Biochemist: How does a nanobody grip a surface where greasy side chains sit beside charged ones? Burying the former pays, but stripping water from the latter costs energy unless they find polar partners. That is the problem at this site on a DUF3783 domain-containing protein from Eubacteriales.

The target sequence is: MSVKPTILIYNFTDRKRKNKIQAFCGMHGIRVKMVAKEDYGRAIRTLFEASLEVPDGDCKQEVLESFDDEMLVMCQLGRQMDLLLNYLRKERVHIPLKAVLTPVNQEWDSVRLYHEIKSEHEQMTGQPLKK

The starting nanobody is: EVQLQASGGGLVQAGGSLRLSCAASRSLLRTYESGWYRQAPGKQRELVASIRSPGNTDYPDSVKGRFAISRDNAENTVYLQMNSLKPEDTAVYYCNTIGISLSSFWGQGTQVTVSS

Structure prediction before any mutation:
Amino acid sequence: MSVKPTILIYNFTDRKRKNKIQAFCGMHGIRVKMVAKEDYGRAIRTLFEASLEVPDGDCKQEVLESFDDEMLVMCQLGRQMDLLLNYLRKERVHIPLKAVLTPVNQEWDSVRLYHEIKSEHEQMTGQPLKK
Amino acid sequence: EVQLQASGGGLVQAGGSLRLSCAASRSLLRTYESGWYRQAPGKQRELVASIRSPGNTDYPDSVKGRFAISRDNAENTVYLQMNSLKPEDTAVYYCNTIGISLSSFWGQGTQVTVSS
């Protein structure tokens, strides 16, 4: 297998909630990567495929937009996705913006993904995302 | 808004075939998973077929080898081919899609009745 199960996390500042996520992932062999705002312009594929080396200038772009909401992206988790989701529910770690990475959306940048899943959340609830 | 329209149900004799269709109002390329579920009177709704990006399918043992799910992205339609139907396959069949944020969108059901 060329890609390890990975979650990308954005803007998690609460140490207790982040530690719960990291503990579960460590137990289950899931890599956790915090995505910095300067990387928001990169294709998401390049953020979780550790074997991809980014040549100067190819995957780095000037970041014109950022966001501060927490977001969690599940990359190649397979059967472990349900285990993680159940764990977050039981531990009451509420993360309204979650996404599954697919062959299509892995080519998007983080800003596009954020807007797509925020829109999907609002369609489901009829309400804007609450902070 | 996502709208799903399921069709193709009906009455069929045991051993027969039906094909169900589920037309989506937005691109299936933005979905993670599509599925067919069924619910018989007095029973819980159960999964009978799923297809997830990029094309992996899954079936419970009760229908494996008899049912086949497929997806046509150009027509934004998910299909369920049901062969070798049995009276125990009688149920209301529902399609759904699951977006990349794991939000579920459901269509109206279509009745399948298999006579012995």

Structural biologist: All structures and binding effects here are computed, not measured. Numbering runs sequentially along each chain, without an antibody scheme. Mutations are always in the nanobody, and I label the target's residues as such.

Biochemist: In CDR3, S101 rests against target I117 and E120 and hydrogen-bonds to that glutamate. Is S101K worth synthesizing for tighter binding?

Structural biologist: No, it is predicted to bind far worse than the start, which remains the running best. No reliable bound arrangement emerges. Lysine could complement the glutamate's charge, but is probably too long for this spot.

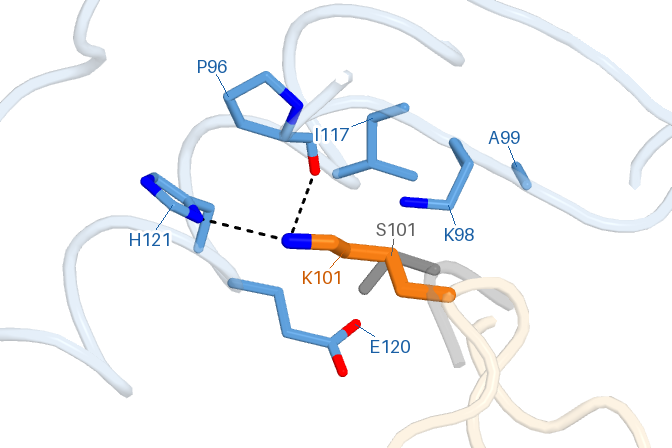
S101K near target I117, E120 and H121, with the old side chain gray, the new one orange and target residues blue. The close-ups each come from a single predicted structure, whose polar contacts are dashed; the description keeps to bonds found in a majority of the models.

Biochemist: In CDR1, R30 forms a salt bridge with target E116. Does R30Y show enhanced affinity over the running best?

Structural biologist: Yes, predicted affinity rises, and it becomes the running best. Tyrosine lies against target V104 and W108 and hydrogen-bonds to target R112. That may outweigh the salt bridges lost here and at nanobody R26, at least in this background.

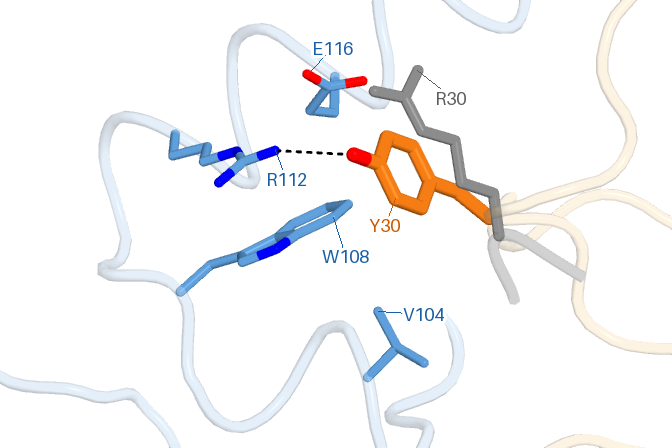
R30Y with target V104, W108, R112 and E116.

Biochemist: CDR3's I100 pairs backbone to backbone with target V100 and hydrogen-bonds to target E120, while L102 touches target M81 and V100. Is I100H/L102M a stronger binder, a weaker one, or no change?

Structural biologist: Much weaker by prediction, with no trustworthy complex. A polar histidine may suit these greasy surroundings poorly, but I can't separate its effect from the methionine's.

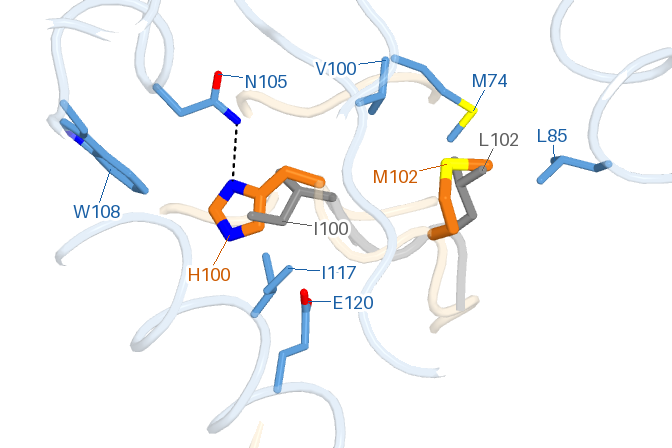
I100H/L102M with target M74, L85, V100, W108 and I117.

Biochemist: G99 in CDR3 only grazes target E120 and M124. G99S: good idea or bad?

Structural biologist: Neither; predicted binding holds steady, so glycine stays. Serine adds a hydrogen bond to target E120, while other contacts reshuffle. The bond may merely repay the cost of displacing water.

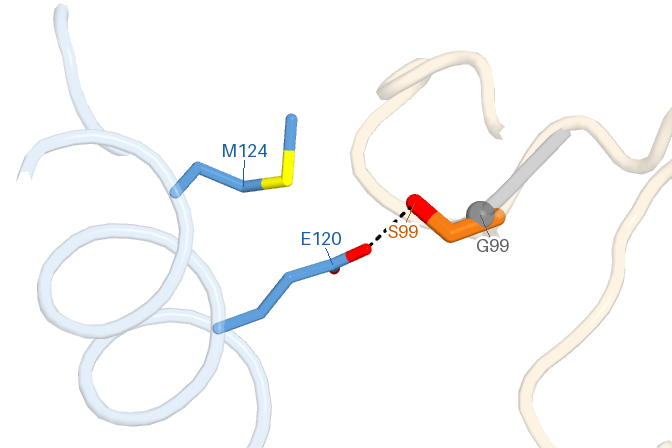
G99S beside target E120 and M124.

Biochemist: Y32 in CDR1 and L102 both lean on target M81 and V100. With Y32V/L102I, should we expect improvement?

Structural biologist: No, expect a steep decline. Valine hardly reaches target V100 and T102, while isoleucine meets target M74, L85 and V100. Neither retains target M81, a plausible cause, though the blame can't be divided.

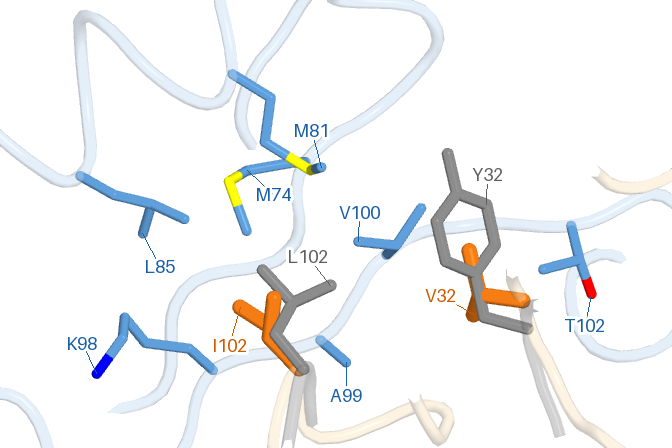
Y32V/L102I with target M74, M81, L85, V100 and T102.

Biochemist: Is Y32R, replacing that same ring against target M81 and V100, worth making?

Structural biologist: No, predicted binding is worse. Arginine keeps target V100 but loses M81. A flexible, charged chain is probably a poor substitute for a broad ring on this nonpolar patch.

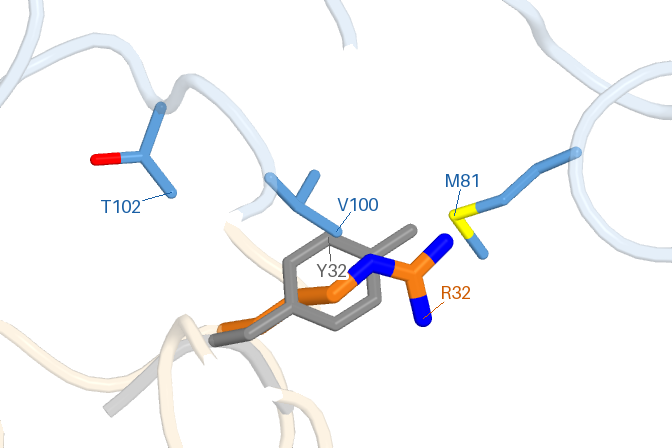
Y32R with target M81, V100 and T102.

Biochemist: Back to G99, at the fringe of target E120 and M124. Does G99Y enhance affinity?

Structural biologist: No, computed affinity is diminished. The ring only brushes target E120, and nanobody V2 and Y30 lose contacts with target M124 and V104. The harmless serine loses those too, so I suspect bulk, though the contacts don't settle it.

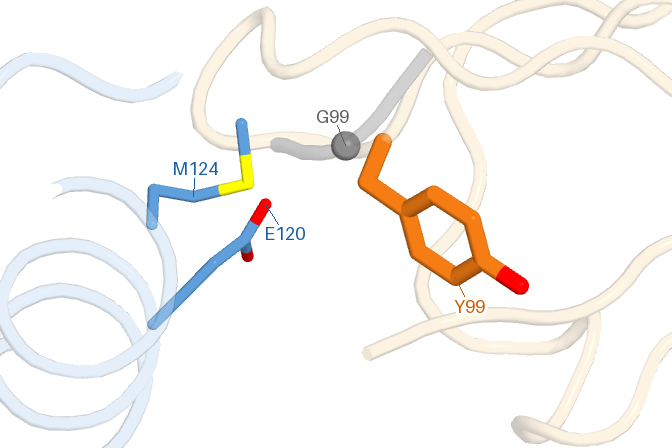
G99Y beside target E120 and M124.

Biochemist: P54 in CDR2 sits against target P103, and S101 hydrogen-bonds to target E120 through side chain and backbone. Which bin for P54D/S101A: stronger, weaker or unchanged?

Structural biologist: Stronger, as modelled, and both mutations join R30Y in the running best. Aspartate just skims target P103. Alanine keeps the backbone bond and nestles against target I117 and E120, while nanobody R26 regains its salt bridge to that glutamate. A small nonpolar group may fit well here, but neither mutation is tested alone.

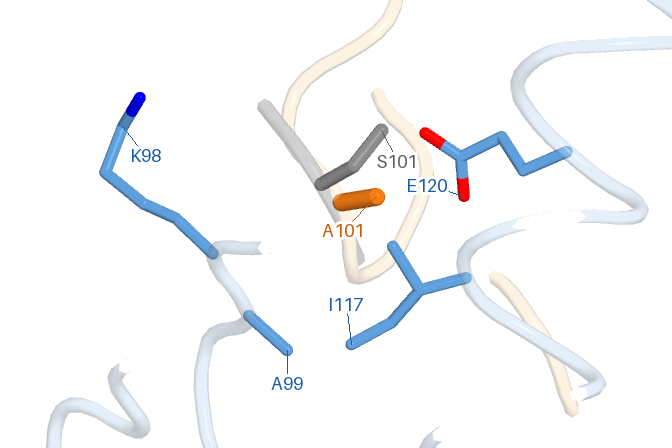
S101A with target K98, A99, I117 and E120.

Biochemist: L29 in CDR1 now touches target V104. Is L29E a good idea?

Structural biologist: Neither good nor bad; predicted binding is level, and leucine stays. Glutamate trades the greasy contact for a salt bridge to target R112, apparently an even exchange.

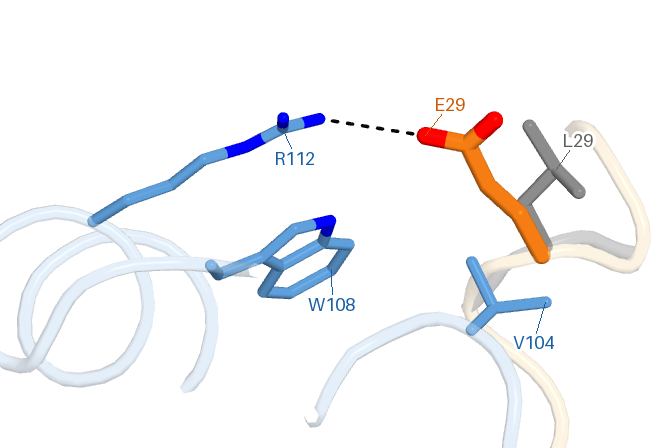
L29E with target V104, W108 and R112.

Biochemist: Y32 covers target M81 and V100, and A101 is tucked against target I117 and E120. Should we expect Y32L/A101F to improve things?

Structural biologist: No, expect a large drop, with no dependable binding geometry. Phenylalanine may crowd position 101, as I suspect lysine does, but losing the tyrosine could also be responsible.

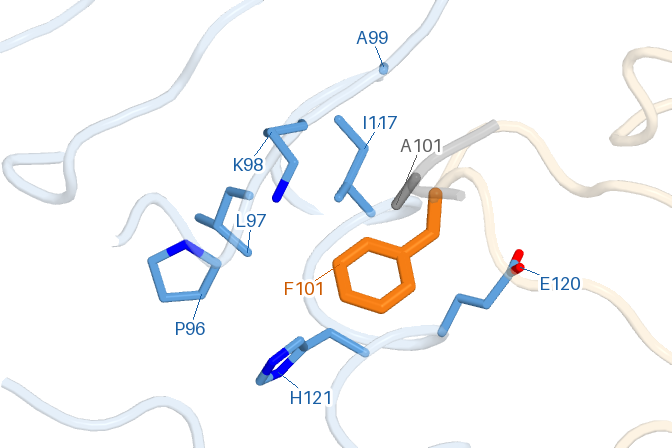
A101F with target K98, A99, I117, E120 and H121.

Biochemist: D54 has only a glancing contact with target P103. Is D54S worth synthesizing?

Structural biologist: Probably not; predicted binding looks unchanged, so aspartate stays. Serine is just as peripheral, suggesting that the charge contributes little.

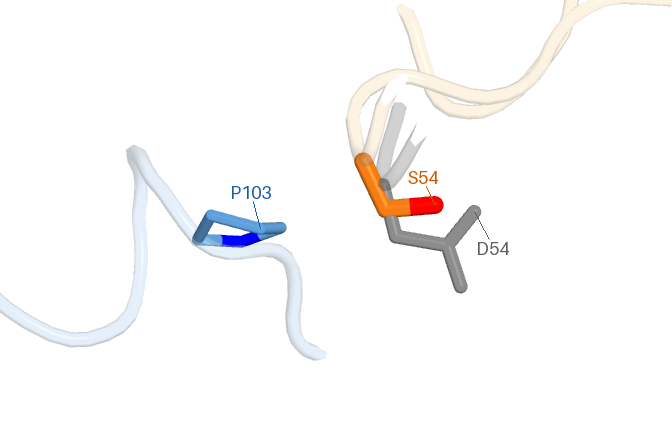
D54S next to target P103.

Biochemist: L102 now contacts target L85, and its backbone bonds to target E120. Does L102I alone enhance affinity?

Structural biologist: No, modelled affinity falls. Isoleucine touches target M74 and V100 instead, losing L85 and the backbone bond, and nanobody R26 loses its salt bridge. Branching next to the backbone may shift the loop.

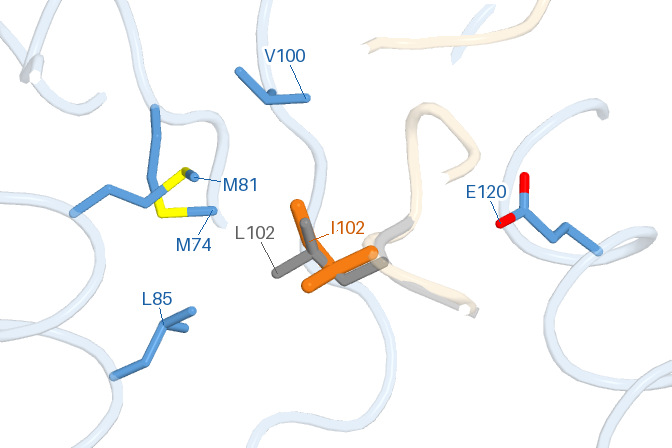
L102I with target M74, M81, L85, V100 and E120.

Biochemist: I100 touches target W108, with backbone bonds to target V100 and E120. S104, also in CDR3, grazes target M124. Which bin for I100Y/S104K?

Structural biologist: A weaker predicted binder. Tyrosine keeps the pairing with target V100, contacts target A99, W108, L113 and E116, and hydrogen-bonds to that glutamate's backbone. Lysine finds no lasting partner. The bond to target E120 disappears, as do nanobody Y30's contacts with target R112 and E116. The ring may displace its neighbor, though either mutation could be at fault.

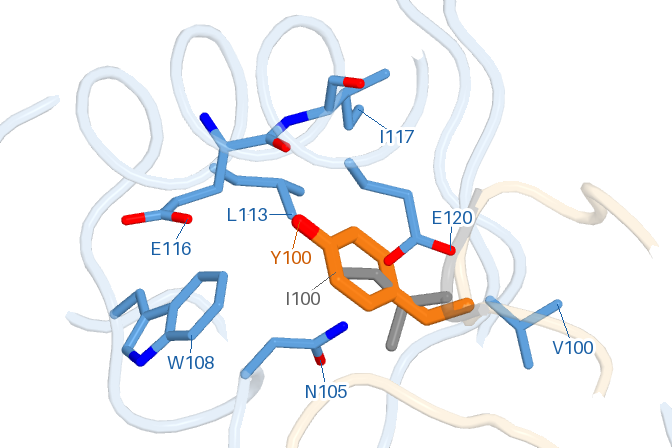
I100Y with target V100, W108, L113, E116 and E120.

Biochemist: Y30 lies against target W108 and E116 and bonds to target R112. S103 in CDR3 touches target E120 and M124, hydrogen-bonding to the glutamate. Y30R/S103N: good idea or bad?

Structural biologist: Good; predicted affinity rises, making this the running best. Arginine restores the salt bridge to target E116. Asparagine keeps serine's contacts and adds a hydrogen bond to target H121, plausibly through its longer reach. Since tyrosine beats arginine earlier, either asparagine drives the gain or the preference at 30 depends on context.

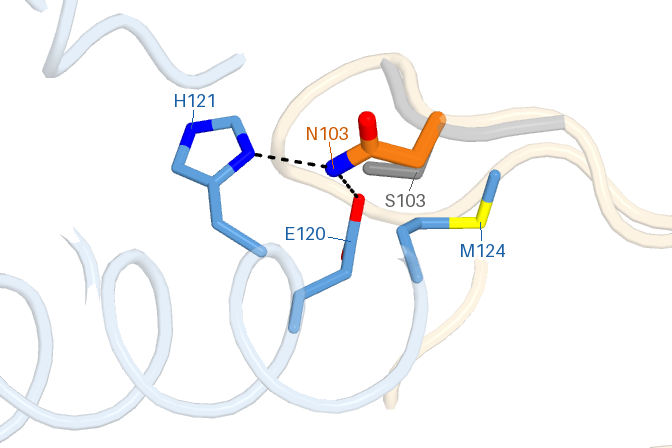
S103N with target E120, H121 and M124.

Biochemist: L102 still meets target L85 and bonds through its backbone to target E120. Should we expect improvement from L102W?

Structural biologist: No, expect a decline. Tryptophan keeps both and adds target M81 and V100, but nanobody I100 loses target W108. As with isoleucine, a different shape seems to disturb the loop.

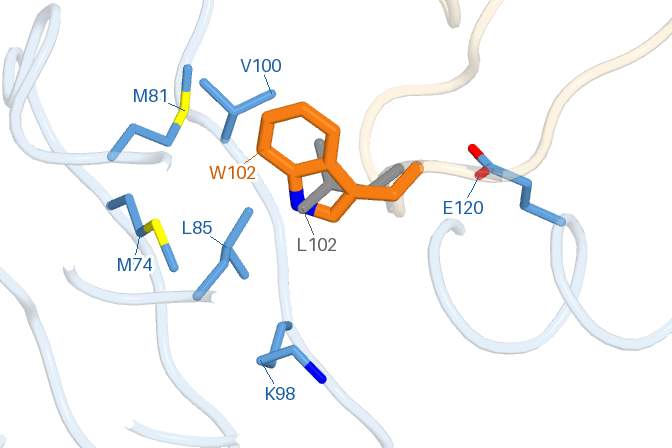
L102W with target M81, L85, V100 and E120.

Biochemist: Which design comes out best overall?

Structural biologist: The one carrying P54D/S101A/S103N, with position 30 back to arginine. It is predicted to bind far better than the start, and its interface is modelled with confidence.

Its sequence is: EVQLQASGGGLVQAGGSLRLSCAASRSLLRTYESGWYRQAPGKQRELVASIRSDGNTDYPDSVKGRFAISRDNAENTVYLQMNSLKPEDTAVYYCNTIGIALNSFWGQGTQVTVSS

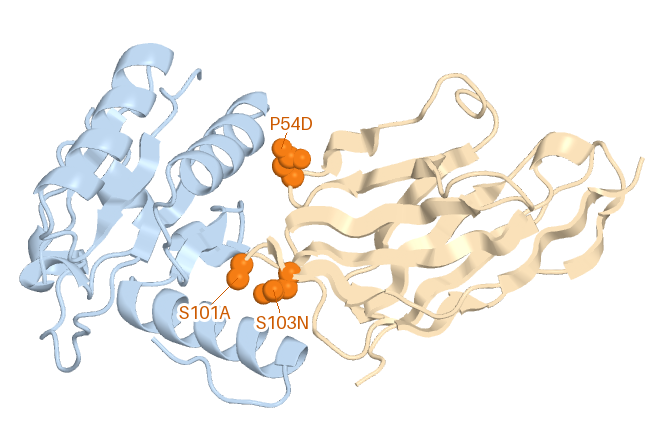
The whole final complex, with the target pale blue, the nanobody pale orange and side chains that differ from the start as orange spheres.

Biochemist: So what does this target want?

Structural biologist: The predictions favor a CDR3 that pairs its backbone with target V100 and surrounds target E120 with hydrogen bonds. That means isoleucine at 100 against target W108, a small residue such as alanine at 101 against target I117, and leucine at 102 against target L85. Asparagine at 103 reaches target H121, and nanobody F105 covers target M124, though it is never varied.

In CDR1, they favor tyrosine at 32 over target M81 and V100. Position 30 can use arginine toward target E116 or tyrosine toward target W108 and R112, while 29 and CDR2's 54 tolerate some change. They argue against bulk at 99 or 101, reshaping the leucine at 102, and giving up the ring at 32. Extra contacts are no guarantee of better predicted binding, especially when neighbors lose theirs.